Reading the interface of a minibinder for HutD

A tryptophan, set in a loop beside a group of tyrosines, marks this site on the target, the HutD protein from Bacillota. The binder is a helical minibinder of 83 residues. All structures and binding outcomes here are computed predictions, and none has been measured.

Target sequence: MDYKIVKSEDFVVTQWSGGNTTQFVIYPEDSTLSKRDFDWRISSASFTTSSSQFSDFSGFQRYLLPLQGELFVEHENLYKRTLFPYDVEYFYGKWTTKSNNSLDCIDFNFIVREDLQANLAILKEDDLYAPKKTGKLILYSKENSVIQISETEESNINLDAESLLIIVEEEILNCIKIIQCGSPVIICEVN

Starting binder: MSLKEAIRALREAGREAVRTGDPVKRLAFIRRARDVVEMAADSPSELLKVMAQQIANFNGSERSSTAEKLEELDALFDALLAQ

Predicted structure:
């Protein structure tokens, strides 16, 4: 099982008229948001305005949650929902979606091609995550955490706050355990 | 039983889980959602897939009132049944 840690100095920050977006990771590495040629992307946004219209992301499925503050999401002609921290909204990128946010809102976005299998879960101290298939697991938390990636005690990883842990499982599935965490740990799976 | 009948029954299981806050009823709600997706076989609608994922992640916000939670649940199911 291979893993790597991506630290905040390696993240790409983009300023825009309504706030800032931090791209934690995009895969493949040579893909871009503007070309829509990525398989999956993880990012976080902060806001200076209180409303947004989402871009069309046809061909993608999406997971959205606030890390702090509140989000109000309306999917045109379908439904609307209010999200508090760590409430997960799953939806399709081709849907017409508007949002409102508190000005202190910071969100988390996981965008994946529709033809890939994906999952997102929120884990607490002592929780286990059983991957559905071999592939990639991506872990993030606002606070320091200790992650066990195999059944041996010697496999514990110290994940610094706001760093990204990327795990590649090629042949043997291992359960992931949260040994300690200061905030909920987000785990994204893509197969 | 038809898919729409199963969706209506699932809605009632969800309402019961929200009204009571009972973890046993919450687990039953989650299990019934999986059963409904299986009834759609190879071609579940997008909204049905969204419903199943949101139910799997459903913890109920502690900041929302019971009335707000019921309203959100009903809005999702209204959209499902209008298809």
């Amino acid at each position: 099982m291979d893993y790597k840690i991506v630290k905040s100095e390696d993240f790409v920050v983009t300023q825009w008229s309504g706030g800032n977006t931090t791209q934690f990771v995009i895969y493949p590495e040579d893909s871009t948001l503007s070309k829509r040629d990525f398989d999956w992307r993880i990012s976080s946004a902060s806001f200076t305005t209180s409303s947004s219209q989402f871009s069309d992301f046809s061909g993608f499925q999406r997971y959205l949650l606030p890390l702090q503050g509140e989000l109000f999401v309306e999917h045109e002609n379908l439904y609307k929902r209010t999200l508090f921290p760590y409430d997960v909204e799953y939806f399709y990128g081709k849907w017409t979606t508007k949002s409102n946010n508190s000005l202190d809102c910071i969100d988390f976005n996981f965008i994946v091609r529709e033809d890939l299998q994906a999952n997102l879960a929120i884990l607490k101290e002592d929780d286990l995550y059983a991957p559905k298939k071999t592939g990639k697991l991506i872990l993030y938390s606002k606070e320091n955490s200790v992650i066990q990636i195999s059944e041996t005690e010697e496999s514990n990883i110290n994940l610094d706050a706001e760093s990204l842990l990327i795990i590649v499982e090629e042949e043997i599935l291992n359960c992931i355990k949260i040994i300690q965490c200061g905030s909920p740990v987000i785990i994204c799976e893509v197969n | 039983m038809s898919l729409k009948e199963a969706i209506r029954a699932l809605r009632e299981a969800g309402r019961e889980a929200v009204r009571t806050g009972d973890p046993v009823k919450r687990l039953a709600f989650i299990r019934r959602a999986r059963d409904v997706v299986e009834m759609a076989a190879d071609s579940p609608s997008e909204l049905l897939k969204v419903m199943a994922q949101q139910i799997a992640n459903f913890n109920g916000s502690e900041r929302s009132s019971t009335a707000e939670k019921l309203e959100e649940l009903d809005a999702l199911f209204d959209a499902l049944l209008a298809q």

At the start, binder helix 3 lies across that tryptophan, Trp95, and the target's Tyr63, Tyr79, Tyr90 and Tyr92. A loop and helix 4 add further contacts. Each mutant is made from the best design so far, the incumbent, and compared with it.

Mutant 1. Problem: Is Leu76Val expected to increase the affinity of the binder for the target? Solution: Yes, an increase is expected. In helix 4, valine rests against target Tyr79 as leucine does. Elsewhere, binder Gln53 gains a hydrogen bond to the backbone of target Leu120, and binder Gln54 meets target Arg81. The smaller side chain may let helix 3 settle more closely. This mutant becomes the incumbent.

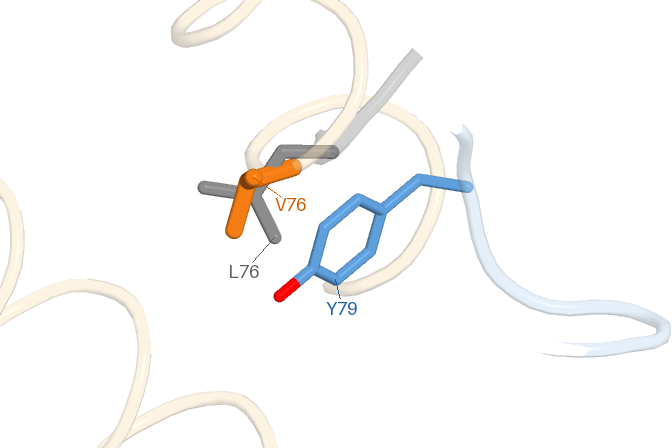
Leu76Val beside target Tyr79, with the old side chain gray, the new one orange and the target blue. Dashes in these pictures mark polar contacts in a single prediction; the discussion ignores those that don't recur across predictions.

Mutant 2. Problem: Does Gln53Arg help or hurt predicted binding? Solution: It hurts greatly. This helix 3 glutamine lies against target Tyr63 and Tyr90 and hydrogen-bonds to Asn119 and the Leu120 backbone. Arginine keeps the Tyr90 contact but bonds instead to Tyr63 and the Ala118 backbone. A neutral amide, able both to donate and to accept hydrogen bonds, seems to suit this spot better. Gln53 stays.

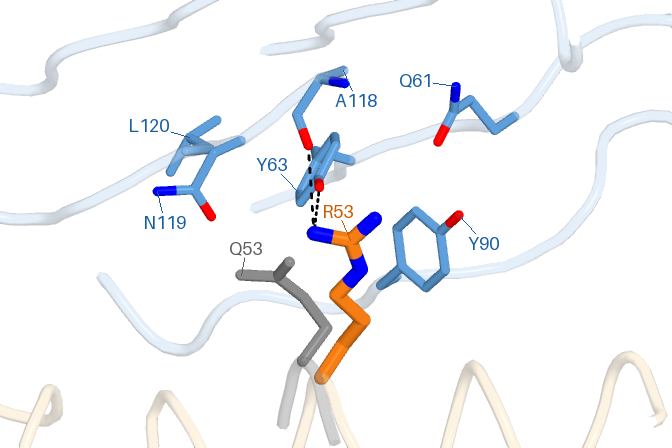
Gln53Arg among target Tyr63, Tyr90, Ala118, Asn119 and Leu120.

Mutant 3. Problem: Does Asn59Ser show enhanced predicted affinity over the incumbent? Solution: No, it is sharply diminished. This loop asparagine only grazes target Lys124, and serine makes no lasting contact. Although binder Gln54 gains a hydrogen bond to target Arg81, binder Gln53 and Asn57 both lose theirs to the backbone of target Leu120. Asn59 may help position those residues, and it is retained.

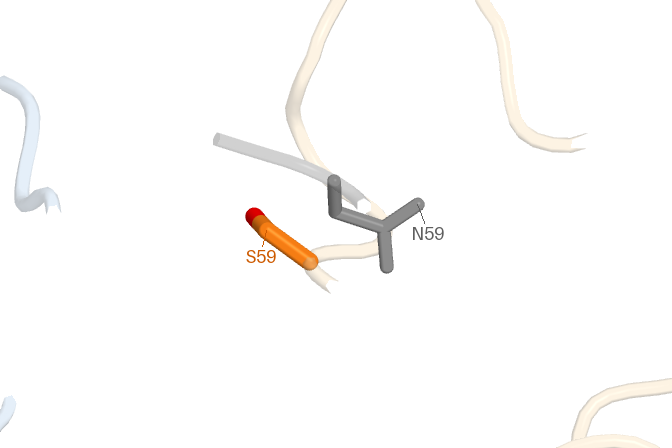
Asn59Ser, with no target residue near enough to draw.

Mutant 4. Problem: Is Gln54Ala expected to increase affinity? Solution: No; a large decrease is expected. In the incumbent, this helix 3 glutamine leans on target Arg81. With alanine, the binder cannot be placed reliably, so there are no new contacts to read. A methyl group presumably lacks the reach and polarity this position needs. The mutation is dropped.

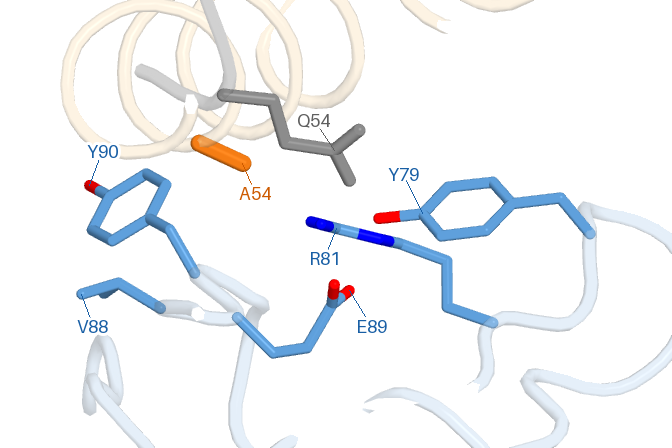
Gln54Ala with target Tyr79, Arg81, Val88, Glu89 and Tyr90.

Mutant 5. Problem: Does Asn59Gln help or hurt modelled binding? Solution: It hurts badly. Glutamine preserves the amide on a longer chain, yet the loop's light touch on target Lys124 disappears. Binder Gln53 and Asn57 again lose their bonds to the target's Leu120 backbone. Since a shorter and a longer polar residue behave alike, the loop probably depends on asparagine's particular geometry. The incumbent stands.

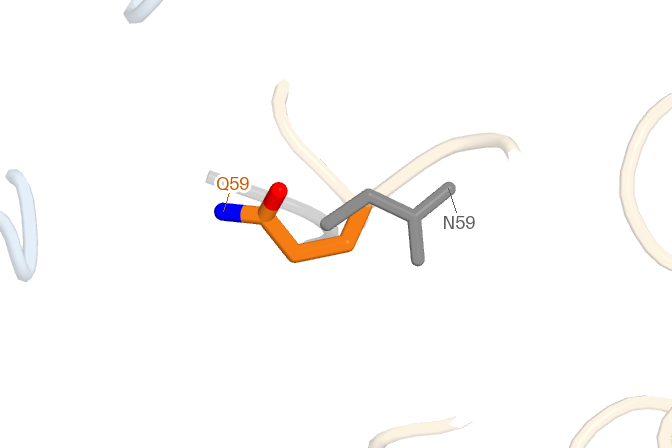
Asn59Gln, with no target residue within drawing range.

Mutant 6. Problem: Does Ala79Tyr show enhanced predicted affinity over the incumbent? Solution: Yes, greatly enhanced. The helix 4 alanine just brushes target Leu78, and the new tyrosine has no steady partner on the target, so direct contacts do not explain the gain. The binder does shift, however. In helix 2, Pro23 now meets target Asp126, while Arg26 hydrogen-bonds to the backbone of target Ile122 and forms a salt bridge with Asp127. Binder Glu46 also escapes the like charge of target Glu114. These changes may outweigh the packing lost between binder Leu47 and target Trp95, and between binder Val50 and target Tyr79. The mutation is carried forward.

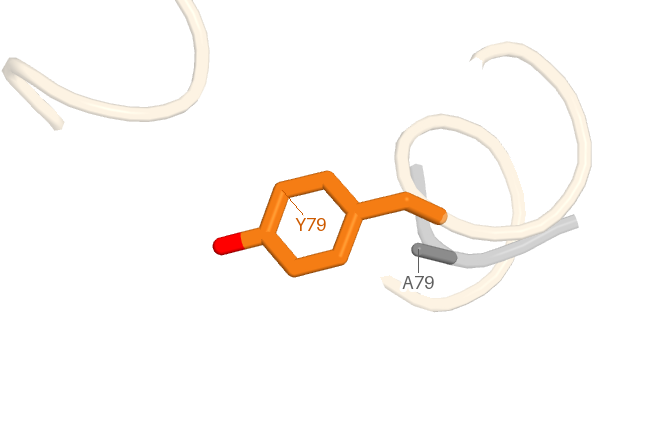
Ala79Tyr, with the old binder overlaid on the new pose and no target residue close enough to show.

Mutant 7. Problem: Is Arg34Val expected to increase affinity? Solution: No; a steep decrease is expected. From helix 2, arginine lies against target Asn119 and Lys132, hydrogen-bonds to Tyr129 and pairs with the charge of Glu189. Short, nonpolar valine does none of this. The binder moves, adding some helix 3 packing but losing the Pro23 and Arg26 contacts and bringing its Lys69 near positively charged target Arg81. Arg34 appears to anchor helix 2, and it stays.

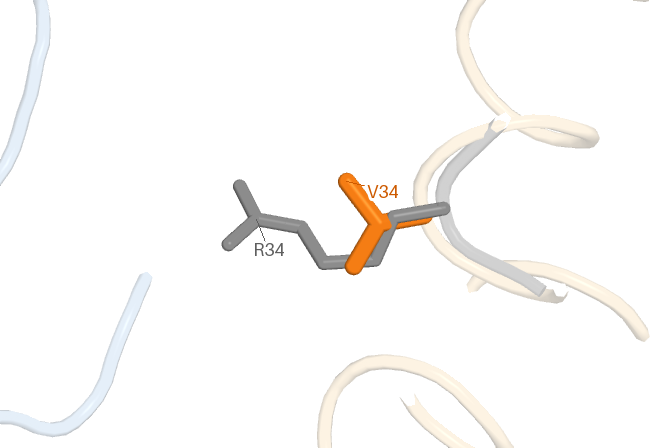
Arg34Val, with the old binder overlaid on the new pose and no target residue near enough to draw.

Mutant 8. Problem: Does Glu62Asp help or hurt predicted binding? Solution: Neither. The loop glutamate has no persistent target contact, whereas aspartate forms a salt bridge with target Lys124. The attraction may be offset by the cost of shedding water and restraining a loop. The incumbent keeps Glu62.

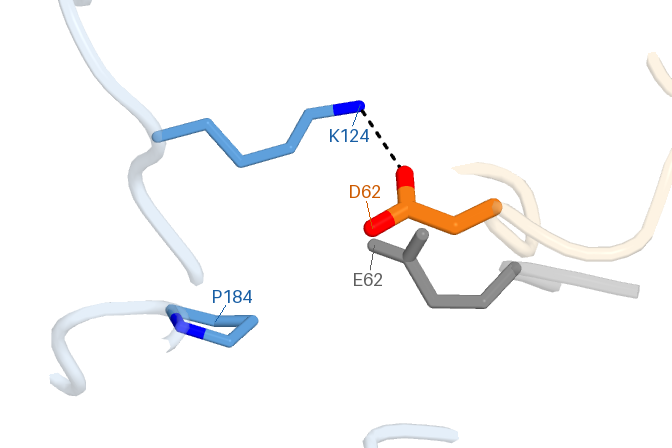
Glu62Asp with target Lys124 and Pro184.

Mutant 9. Problem: Does Glu46Asn show enhanced computed affinity over the incumbent? Solution: No, it is comparable. This helix 3 glutamate rests on target Tyr92, forms a salt bridge with Lys94 and hydrogen-bonds to Trp95. Asparagine keeps only the Tyr92 contact, which suggests that those polar links contribute little on balance. The mutation is not adopted.

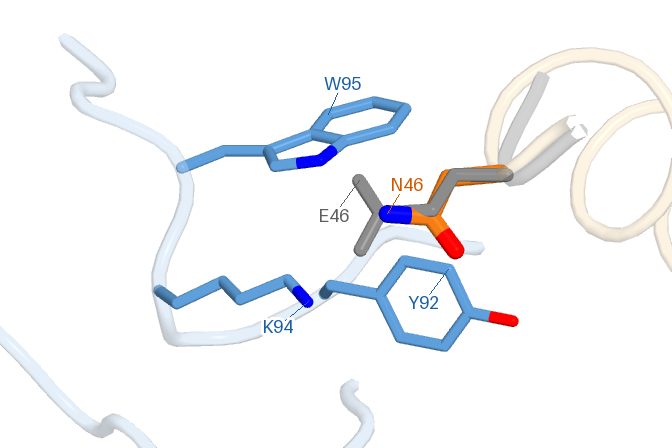
Glu46Asn beside target Tyr92, Lys94 and Trp95.

Mutant 10. Problem: Is Lys49Met expected to increase affinity? Solution: No; a large decrease is expected. Either side chain at this helix 3 position merely skims target Tyr92, so the contacts leave the loss unexplained. Lys49 remains.

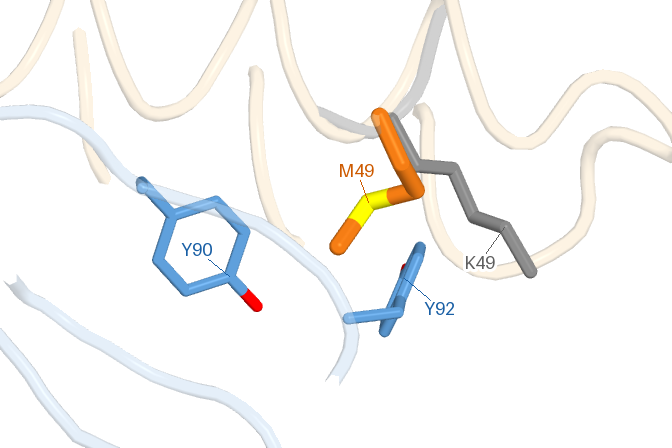
Lys49Met near target Tyr90 and Tyr92.

Mutant 11. Problem: Does Val50Lys help or hurt modelled binding? Solution: It hurts severely. This helix 3 valine nestles among target Tyr90, Tyr92 and Trp95. Lysine gives up Tyr92 but packs against target Tyr79, hydrogen-bonds to it and to the Tyr90 backbone, and forms a salt bridge with Glu89. Meanwhile the pose changes: binder Arg26 loses its bond to target Ile122, and binder Glu38 its salt bridge with target Lys132. Fitting a long, charged chain among the rings probably costs more than the new bonds repay. Val50 stays.

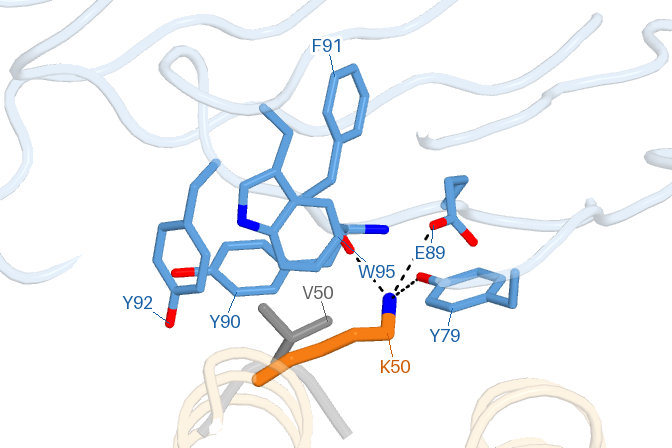
Val50Lys among target Tyr79, Glu89, Tyr90, Tyr92 and Trp95.

Mutant 12. Problem: Does Leu47Phe show enhanced predicted affinity over the incumbent? Solution: No, it is about the same. Both side chains press on target Tyr79 from helix 3, but with phenylalanine present, binder Met51 loses its contact with that tyrosine. The larger ring may simply trade one hydrophobic contact for another. Leu47 is retained.

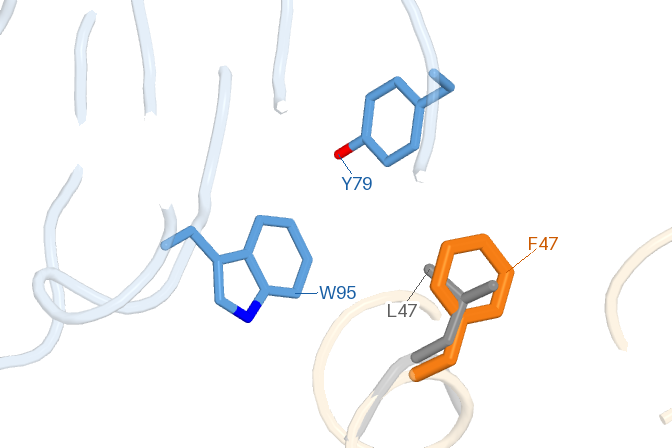
Leu47Phe with target Tyr79 and Trp95.

Mutant 13. Problem: Is Arg26Glu expected to increase affinity? Solution: No; a sharp decrease is expected. This helix 2 arginine hydrogen-bonds to the target's Ile122 backbone and pairs with Asp127. The mutant yields no trustworthy pose. Glutamate would likely repel Asp127, and it cannot replace arginine as a hydrogen-bond donor. The incumbent stands.

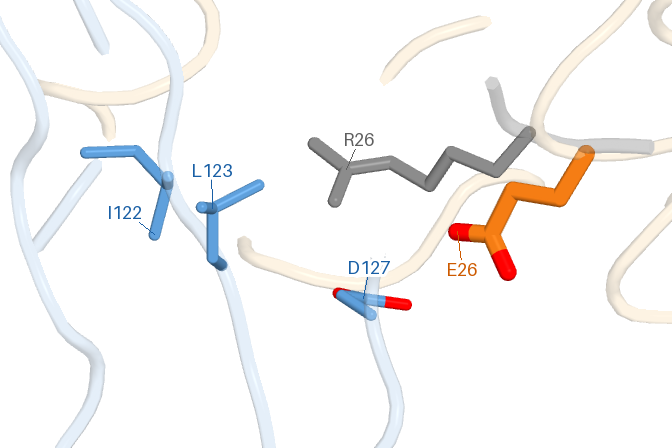
Arg26Glu, overlaid on the earlier pose, with target Ile122, Leu123 and Asp127.

Mutant 14. Problem: Does Gln54Arg help or hurt predicted binding? Solution: It helps. In the current pose, this helix 3 glutamine lies against target Tyr90 and hydrogen-bonds to its backbone, as well as to Tyr79 and Glu89. Arginine leaves Tyr90, keeps the Tyr79 bond and forms a salt bridge with Glu89. It also rests against target Arg81, a like charge that the nearby glutamate may offset. Together with the alanine mutant, this suggests that the position rewards a long, polar side chain. This mutant becomes the incumbent.

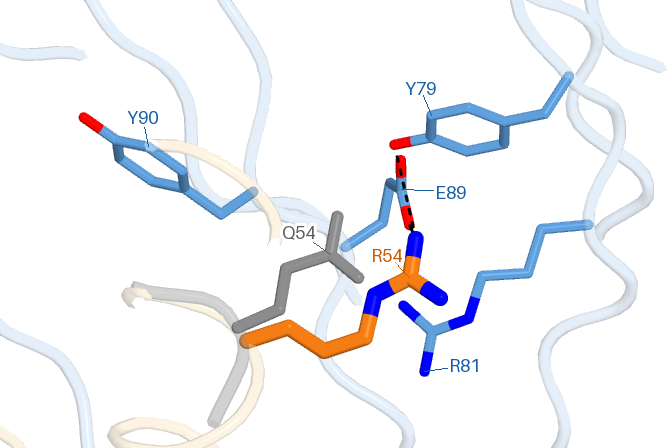
Gln54Arg with target Tyr79, Arg81, Glu89 and Tyr90.

Mutant 15. Problem: Does Leu27Pro show enhanced computed affinity over the incumbent? Solution: No, it is diminished. From helix 2, leucine spans target Leu128, Tyr129 and Ala130. Proline reaches only Leu128, and binder Pro23 loses touch with target Asp126. Besides covering less surface, proline lacks a backbone amide hydrogen and may distort the helix. Leu27 stays.

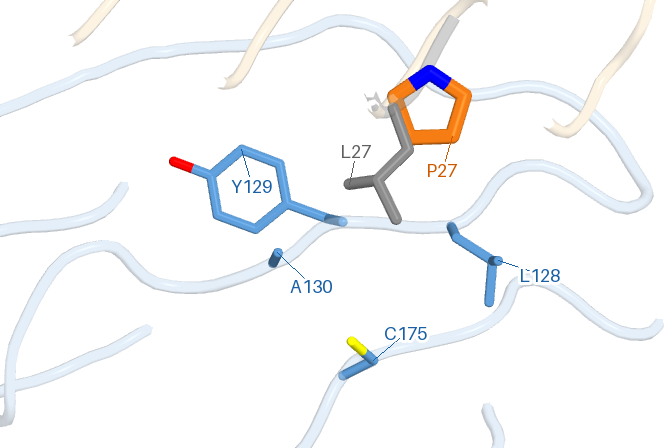
Leu27Pro beside target Leu128, Tyr129 and Ala130.

The best design overall is Leu76Val/Ala79Tyr/Gln54Arg. It is predicted to bind far better than the starting binder, and its interface is modelled with confidence.

Final binder: MSLKEAIRALREAGREAVRTGDPVKRLAFIRRARDVVEMAADSPSELLKVMAQRIANFNGSERSSTAEKLEELDAVFDYLLAQ

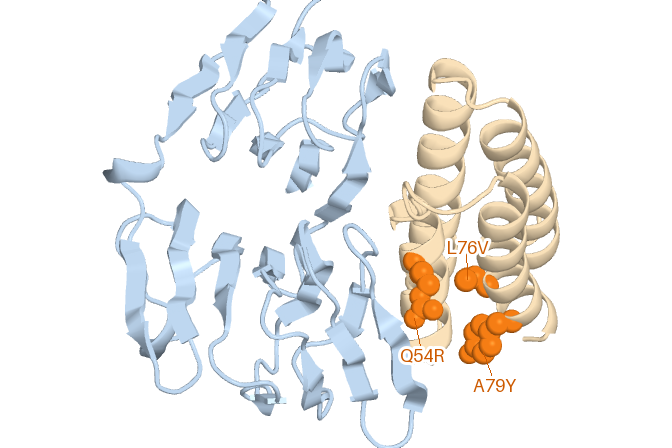
The final complex, with the target pale blue, the binder pale orange and the side chains of Leu76Val/Ala79Tyr/Gln54Arg as orange spheres.

The predictions favor a binder that holds this target with helices 2 and 3. On helix 2, they favor arginines at positions 26 and 34, facing target Asp127 and Glu189, and a hydrophobic leucine at 27. On helix 3, they favor compact, nonpolar Val50 among the target's aromatic rings, the amide of Gln53 beside target Asn119, and Arg54 reaching target Glu89. Binder Val76, Tyr79, Asn59 and Lys49 are also preferred, possibly through indirect effects, while binder positions 46, 47 and 62 tolerate the replacements tried.

The changes to avoid in the binder, by these predictions, are charge reversal at 26, proline at 27, short nonpolar side chains at 34 or 54, methionine at 49, long positive side chains at 50 or 53, and even conservative replacements of Asn59.